The starting design was a helical minibinder of 90 residues, and its target was a tetratricopeptide repeat group 5 domain-containing protein from Bacilli, possibly just one domain of it.

Target sequence: MSSEELEDALLGLGSTYRTLGEYEKSKQIFLKGMETYPDNKAIQTFYAMTLYNLKEHSKAMEILLNCLTETTKDPAILSYRKAIDFYSNQLDRLWK

Starting binder sequence: DKSKSEIIEEILDALDDLAKNFKDSEIRRKIRKVKDSLEDNGSVDELDLMLLFGKVWKEAWNDEDLEKIGFVAKQNLKLEELNEELKEAQ

The predicted pose of the binder on its target:
């Protein structure tokens, strides 16, 4: 028996709350989905969109950059993986 | 298992809350169908999920975005409509 239907339900509910403007409810659904299905990159991606709506832009970017490096097959992106991982949780840092 | 039971309860709670946002009887009926499947079987039919969320997302998402996320559900619904029309023609 596959968990795909439950993962799809969580994705649908979180996305529906987001399109209704219920961003905190969307966030809570996606957080629960990520706790239960941490390998589902679609849930992580839509969670980041909800975080963007909530003005948590740095966290949204971190999640998307992690998703990018974890799923990409593009050799150019892969050649920069260590740098992307290094910057992904430091986006608010001011560089000189 | 325990994590599956916990997530099913979260989904049921969210579906109850979601229903309060809609007066449309068809949306509420689709929500009920998904809830019943979860309560009875611990699972949901993928087509029922896609039909529910496709109807809710219609005004918020353009057709191109629906194709990227819900295209399979839209195609399956179209095939069901065509199949019913073929049965009526026989």

The structures here were all computed, and every effect on binding came from calculation rather than experiment. The starting binder, our first incumbent, had no dependable placement on the target, so none of its residues could be assigned a partner. Each mutant was built on the incumbent, the best design so far, and compared with it.

## Mutant 1: D17P/V44M/V56D

These swaps fell in the binder's first helix (D17), a loop (V44) and its third helix (V56), none with a known contact. This form of the binder was predicted to grip the target less tightly, and it was dropped. No reliable pose emerged. Proline interrupts helical hydrogen bonding and aspartate is costly to bury, so either may have hurt.

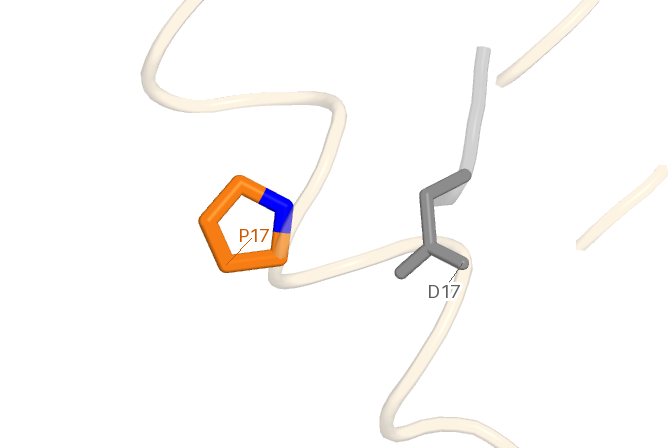
D17P, with the old binder overlaid on the new pose and no target residue near enough to draw; close-ups show old side chains in gray, new ones in orange and target residues in blue. Only one of the repeated predictions is pictured each time, with dashes for its possible hydrogen bonds; the text follows the consensus of the predictions, so the two can differ.

## Mutant 2: I7S/L49V/F53V

Binder I7 in the first helix and L49 and F53 in the third were sizeable hydrophobic residues without established partners. The computed effect on binding was negative, and the incumbent stayed. The pose remained uncertain, although shrinking all three plausibly removed nonpolar surface needed for folding or docking.

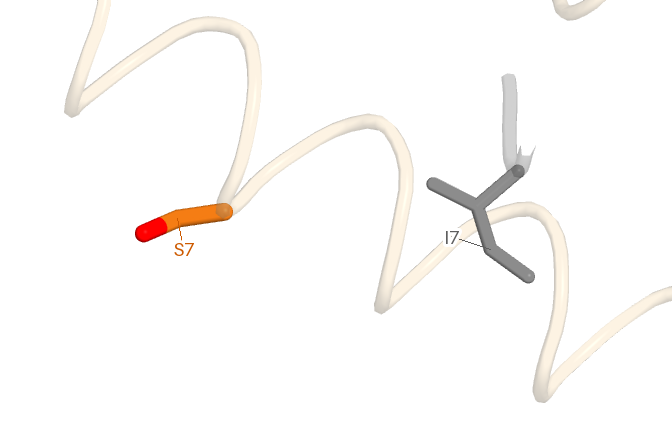
I7S, with the old binder overlaid on the new pose and no target residue within drawing range.

## Mutant 3: D17E/G42A/V44T

Here binder D17 was lengthened with its charge intact, while loop residues G42 and V44 became alanine and threonine. None had a defined contact. Against the target, the variant showed a predicted loss in affinity and was set aside. With no trustworthy pose, contacts could not explain why.

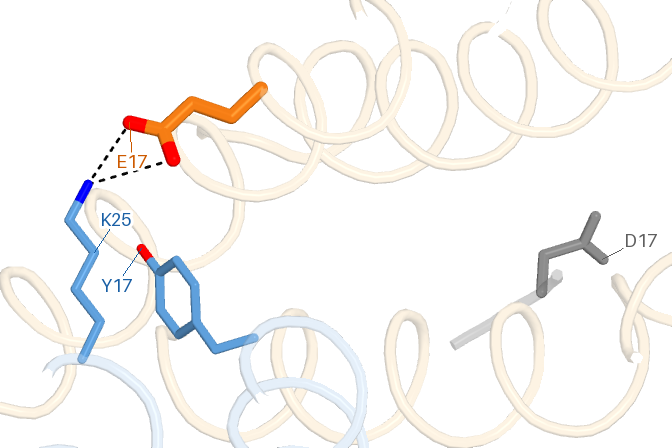
D17E beside target Y17 and K25, with the old binder overlaid on the new pose.

## Mutant 4: V56T

This swap replaced a methyl group of binder V56, whose partners were unknown, with a hydroxyl. The V56T form was modelled as gripping less tightly and was not kept. It too lacked a settled pose. Because threonine and valine have nearly the same shape, the loss suggested a preference for nonpolar character here.

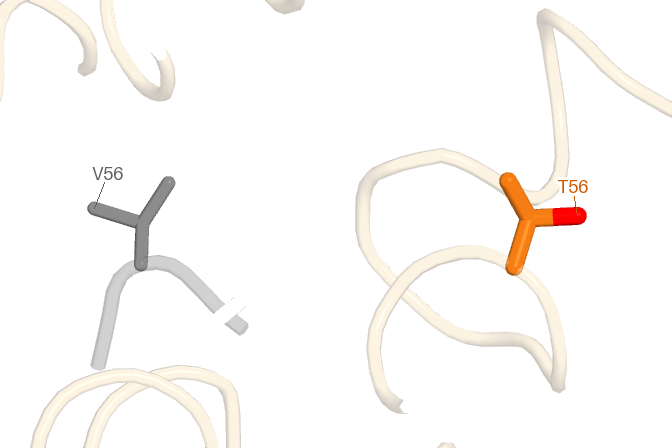
V56T, with the old binder overlaid on the new pose and no target residue close enough to show.

## Mutant 5: V56H

The same third-helix valine, still without an assigned partner, became a larger, polar histidine. The predicted effect on binding was negative, so valine remained. Docking was again unresolved, but aspartate, threonine and histidine had now all appeared in weaker mutants, consistent with position 56 disfavoring polar groups.

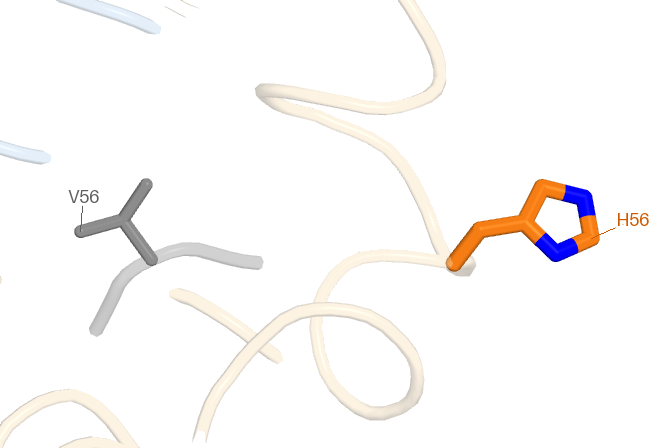
V56H, with the old binder overlaid on the new pose and no target residue in range.

## Mutant 6: I7V/E10Q/L15R/N21P

All four swaps lay along the binder's first helix, at residues with no defined target contacts. The variant registered a loss in computed affinity and was discarded. No convincing pose appeared. Arginine in place of leucine, or proline within a helix, could have been disruptive, but the swaps could not be judged separately.

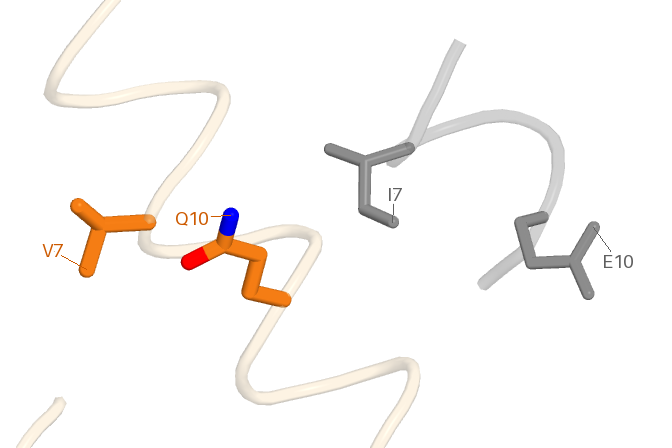
I7V and E10Q, with the old binder overlaid on the new pose and no target residue near enough to draw.

## Mutant 7: I7W/V44N/L49K/F53H

Binder I7 gained a bulky ring system, while V44, L49 and F53 became polar or charged. Their earlier contacts were undetermined. This form was expected to hold the target less tightly, and the incumbent stood. The placement stayed doubtful, leaving crowding at position 7 and lost hydrophobic surface as possible causes.

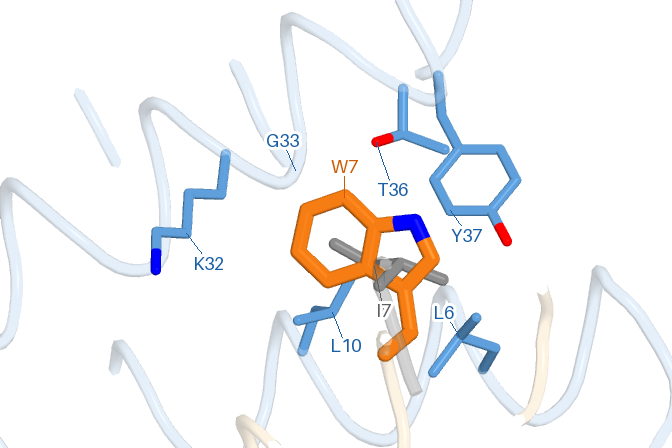
I7W among target L6, L10, K32, G33, T36 and Y37.

## Mutant 8: A60V

Binder A60, a small third-helix residue with no known partner, became valine. The predicted effect on binding was essentially neutral, and alanine was retained. The added bulk did not produce a dependable pose.

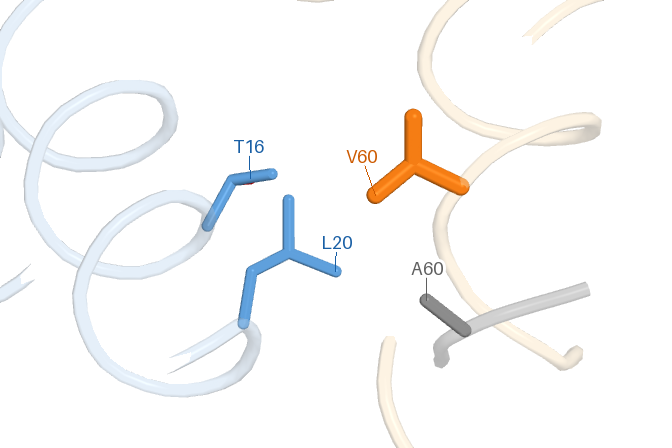
A60V near target T16 and L20, with the old binder overlaid on the new pose.

## Mutant 9: L15R

This mutant isolated one swap from mutant 6, at a first-helix leucine whose contacts were undefined. The result was a predicted loss in affinity, and the swap was rejected. The pose was still unclear, but arginine alone sufficed to do harm, perhaps by putting charge where the binder needed a hydrophobic side chain.

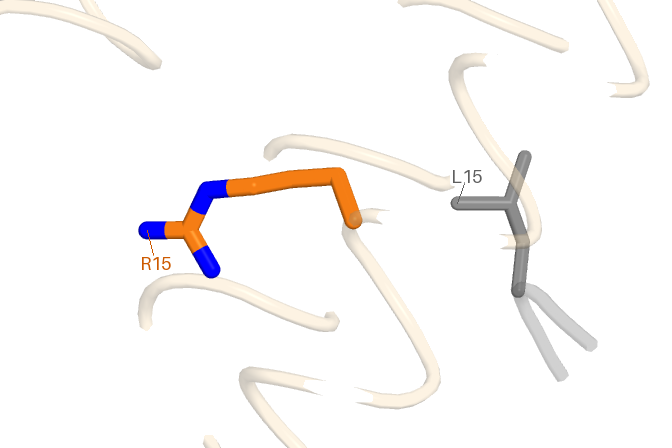
L15R, with the old binder overlaid on the new pose and no target residue close enough to show.

## Mutant 10: V44P

Binder V44, in a loop and with no identified contact, became proline. The V44P form was computed to grip less tightly and went no further. There was no reliable interface to interpret. Methionine, threonine and asparagine here had also featured in weaker mutants, though always alongside other swaps.

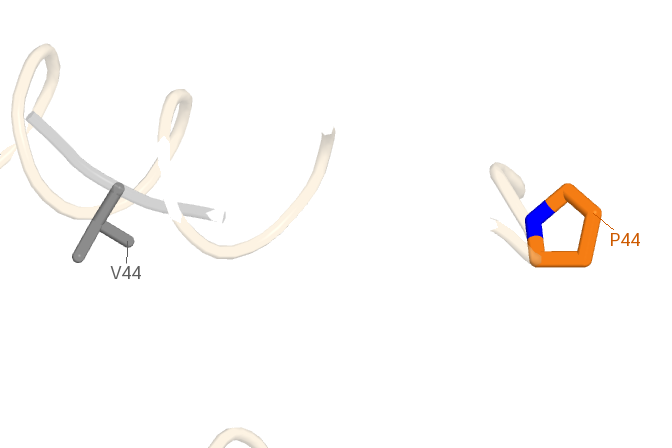
V44P, with the old binder overlaid on the new pose and no target residue within drawing range.

## Mutant 11: L49Y

Binder L49, in the third helix and without an established partner, became aromatic. The modelled effect on binding was about neutral, so leucine stayed. Tyrosine seemed tolerated, but with the pose unresolved, that said little about fit.

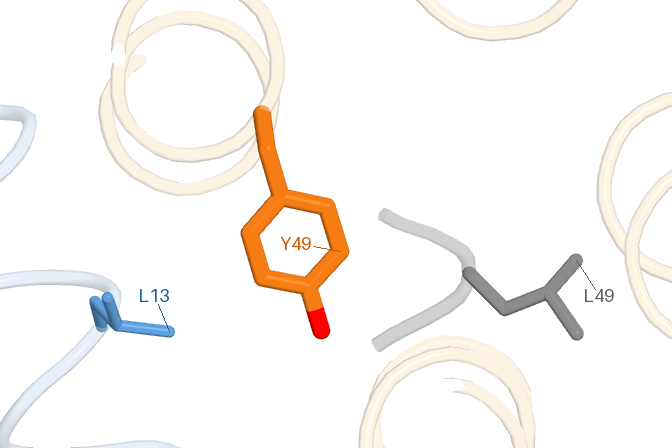
L49Y near target L13, with the old binder overlaid on the new pose.

## Mutant 12: I7V/W61F/N62S

These swaps trimmed binder I7 in the first helix and W61 and N62 in the loop after the third, none of which had a defined contact. The variant showed a large gain in predicted affinity and became the incumbent.

The binder now had a credible pose. Its V7 nestled against target L6, L10, K32, T36 and Y37, its F61 rested on target T19, and its S62 made no lasting contact. Valine may have suited this largely nonpolar patch, since lysine and threonine also offer hydrocarbon surface. However, no swap was tested alone, and I7V had also been part of the weaker mutant 6, so the credit belonged to the set.

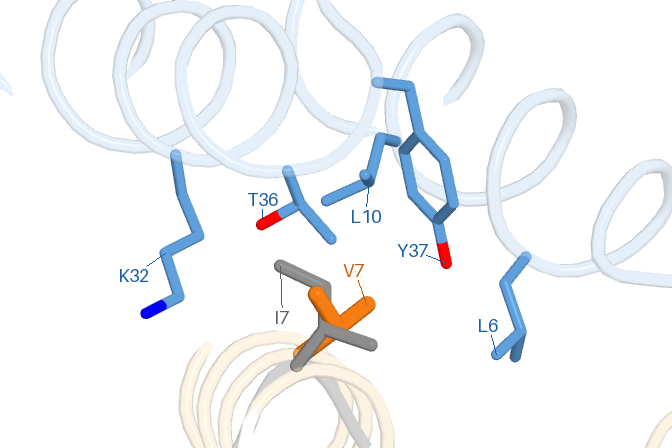
I7V among target L6, L10, K32, T36 and Y37.

## Mutant 13: V7L/E46R/F53M

Binder V7 occupied the patch just described. In the third helix, E46 lay against target E5 and D8, close to the like charge of D8, and F53 covered target G12 and L13. The triple mutant was predicted to grip far less tightly and was abandoned.

The defined pose disappeared. Leucine may have fitted poorly in place of valine, or flexible methionine may have failed to replace a flat ring over the surface that glycine leaves open. Arginine should have suited the acidic neighbors, but its own effect could not be separated.

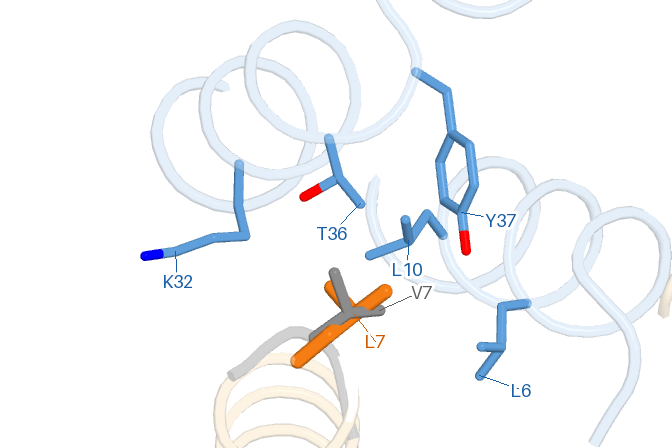
V7L among target L6, L10, K32, T36 and Y37.

## Mutant 14: A60L

Binder A60 only grazed target T19 before this swap to leucine. The computed effect on binding was positive, and A60L was carried forward. Leucine packed against both T19 and L20 of the target, so its longer nonpolar side chain probably bridged a gap. Valine had made no clear difference here, but it is shorter and was tried in a binder without a settled pose.

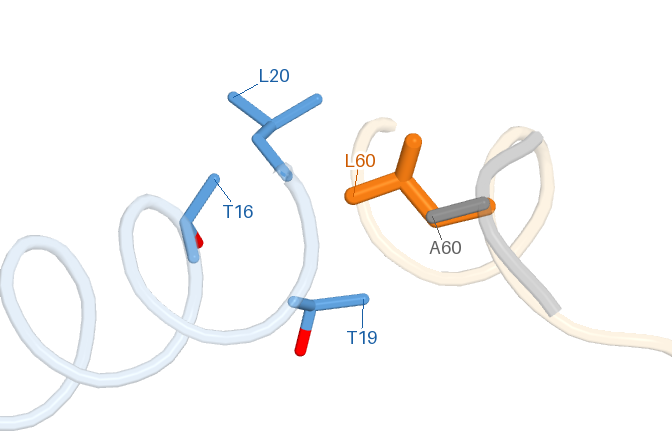
A60L beside target T16, T19 and L20.

## Mutant 15: N76G

Binder N76 sat in the fifth helix and had no persistent contact with the target. Variant N76G showed a large loss in predicted affinity, and asparagine was kept. Glycine made no steady contact either, but the pose shifted: binder V7 lost target K32, and binder I8 and I11 lost target L6. Glycine tends to destabilize helices, so it may have disturbed the scaffold that positioned those residues.

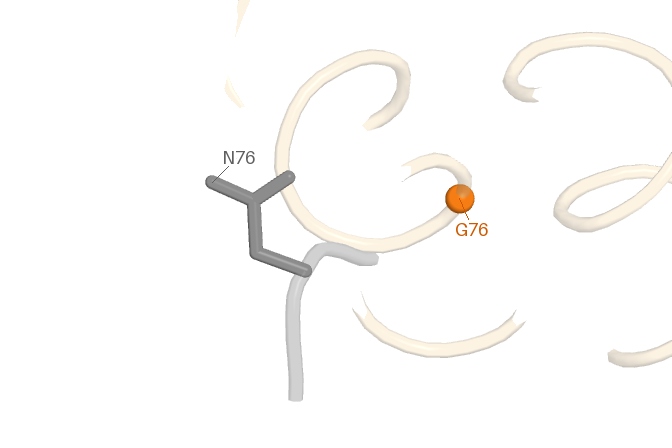
N76G, with the old binder overlaid on the new pose and no target residue near enough to draw.

## Mutant 16: K4E/E10T/E46K/V56I

In the binder's first helix, K4 leaned on target L6 and E10 on target K32. In the third, V56 just brushed target T16. Binder E46 packed against target E5 and D8 and hydrogen-bonded to the E5 backbone, but its negative charge sat near those of target E4, E5 and D8. This form was predicted to grip more tightly and became the incumbent.

Binder K46 now formed salt bridges with target E4 and D8, while binder E4, T10 and I56 kept their predecessors' contacts. Elsewhere, binder L18 gained packing on target Y17 and binder W57 on target S15, while binder V44 left target E5. Turning repulsion into attraction was the likeliest explanation, though K46 was never isolated and arginine there had not saved mutant 13.

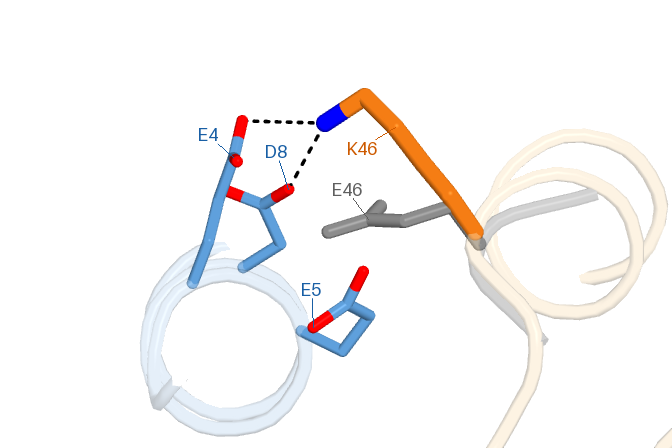
E46K beside target E4, E5 and D8.

## What the target wants

The best design overall was mutant 16, carrying K4E/I7V/E10T/E46K/V56I/A60L/W61F/N62S. It had a confidently modelled interface and far better predicted binding than the start.

Final binder sequence: DKSESEVIETILDALDDLAKNFKDSEIRRKIRKVKDSLEDNGSVDKLDLMLLFGKIWKELFSDEDLEKIGFVAKQNLKLEELNEELKEAQ

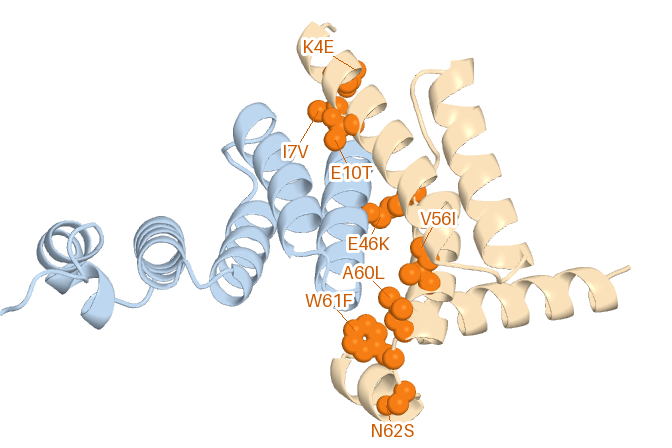
The whole final complex, with the target in pale blue, the binder in pale orange and side chains that differ from the start as orange spheres.

The predictions favored a nonpolar face built from the binder's first and third helices. In the first, compact V7 filled the patch around target L6, L10 and Y37, I8 and I11 also packed on L6, and I11, A14 and L15 covered target L13. Binder L18 met target T16 and Y17. In the third, L49 lay on target E5 and A9, and aromatic F53 on G12 and L13. Binder W57 packed on target S15 and hydrogen-bonded to T16. The best-isolated gain came from a long hydrophobic side chain at position 60, reaching target T19 and L20 beside binder F61.

Around that face, the models favored complementary charges: binder K46 for target E4 and D8, binder E6 for target K32, and binder D17 for target K25, with a further hydrogen bond to target Y17.

Single swaps argued against arginine at binder position 15, polar residues at 56, proline at 44 and glycine at 76, even though that last position lay outside the interface. Combined swaps suggested, less firmly, avoiding prolines in the first helix, side chains larger than valine at 7, and loss of the phenylalanine at 53.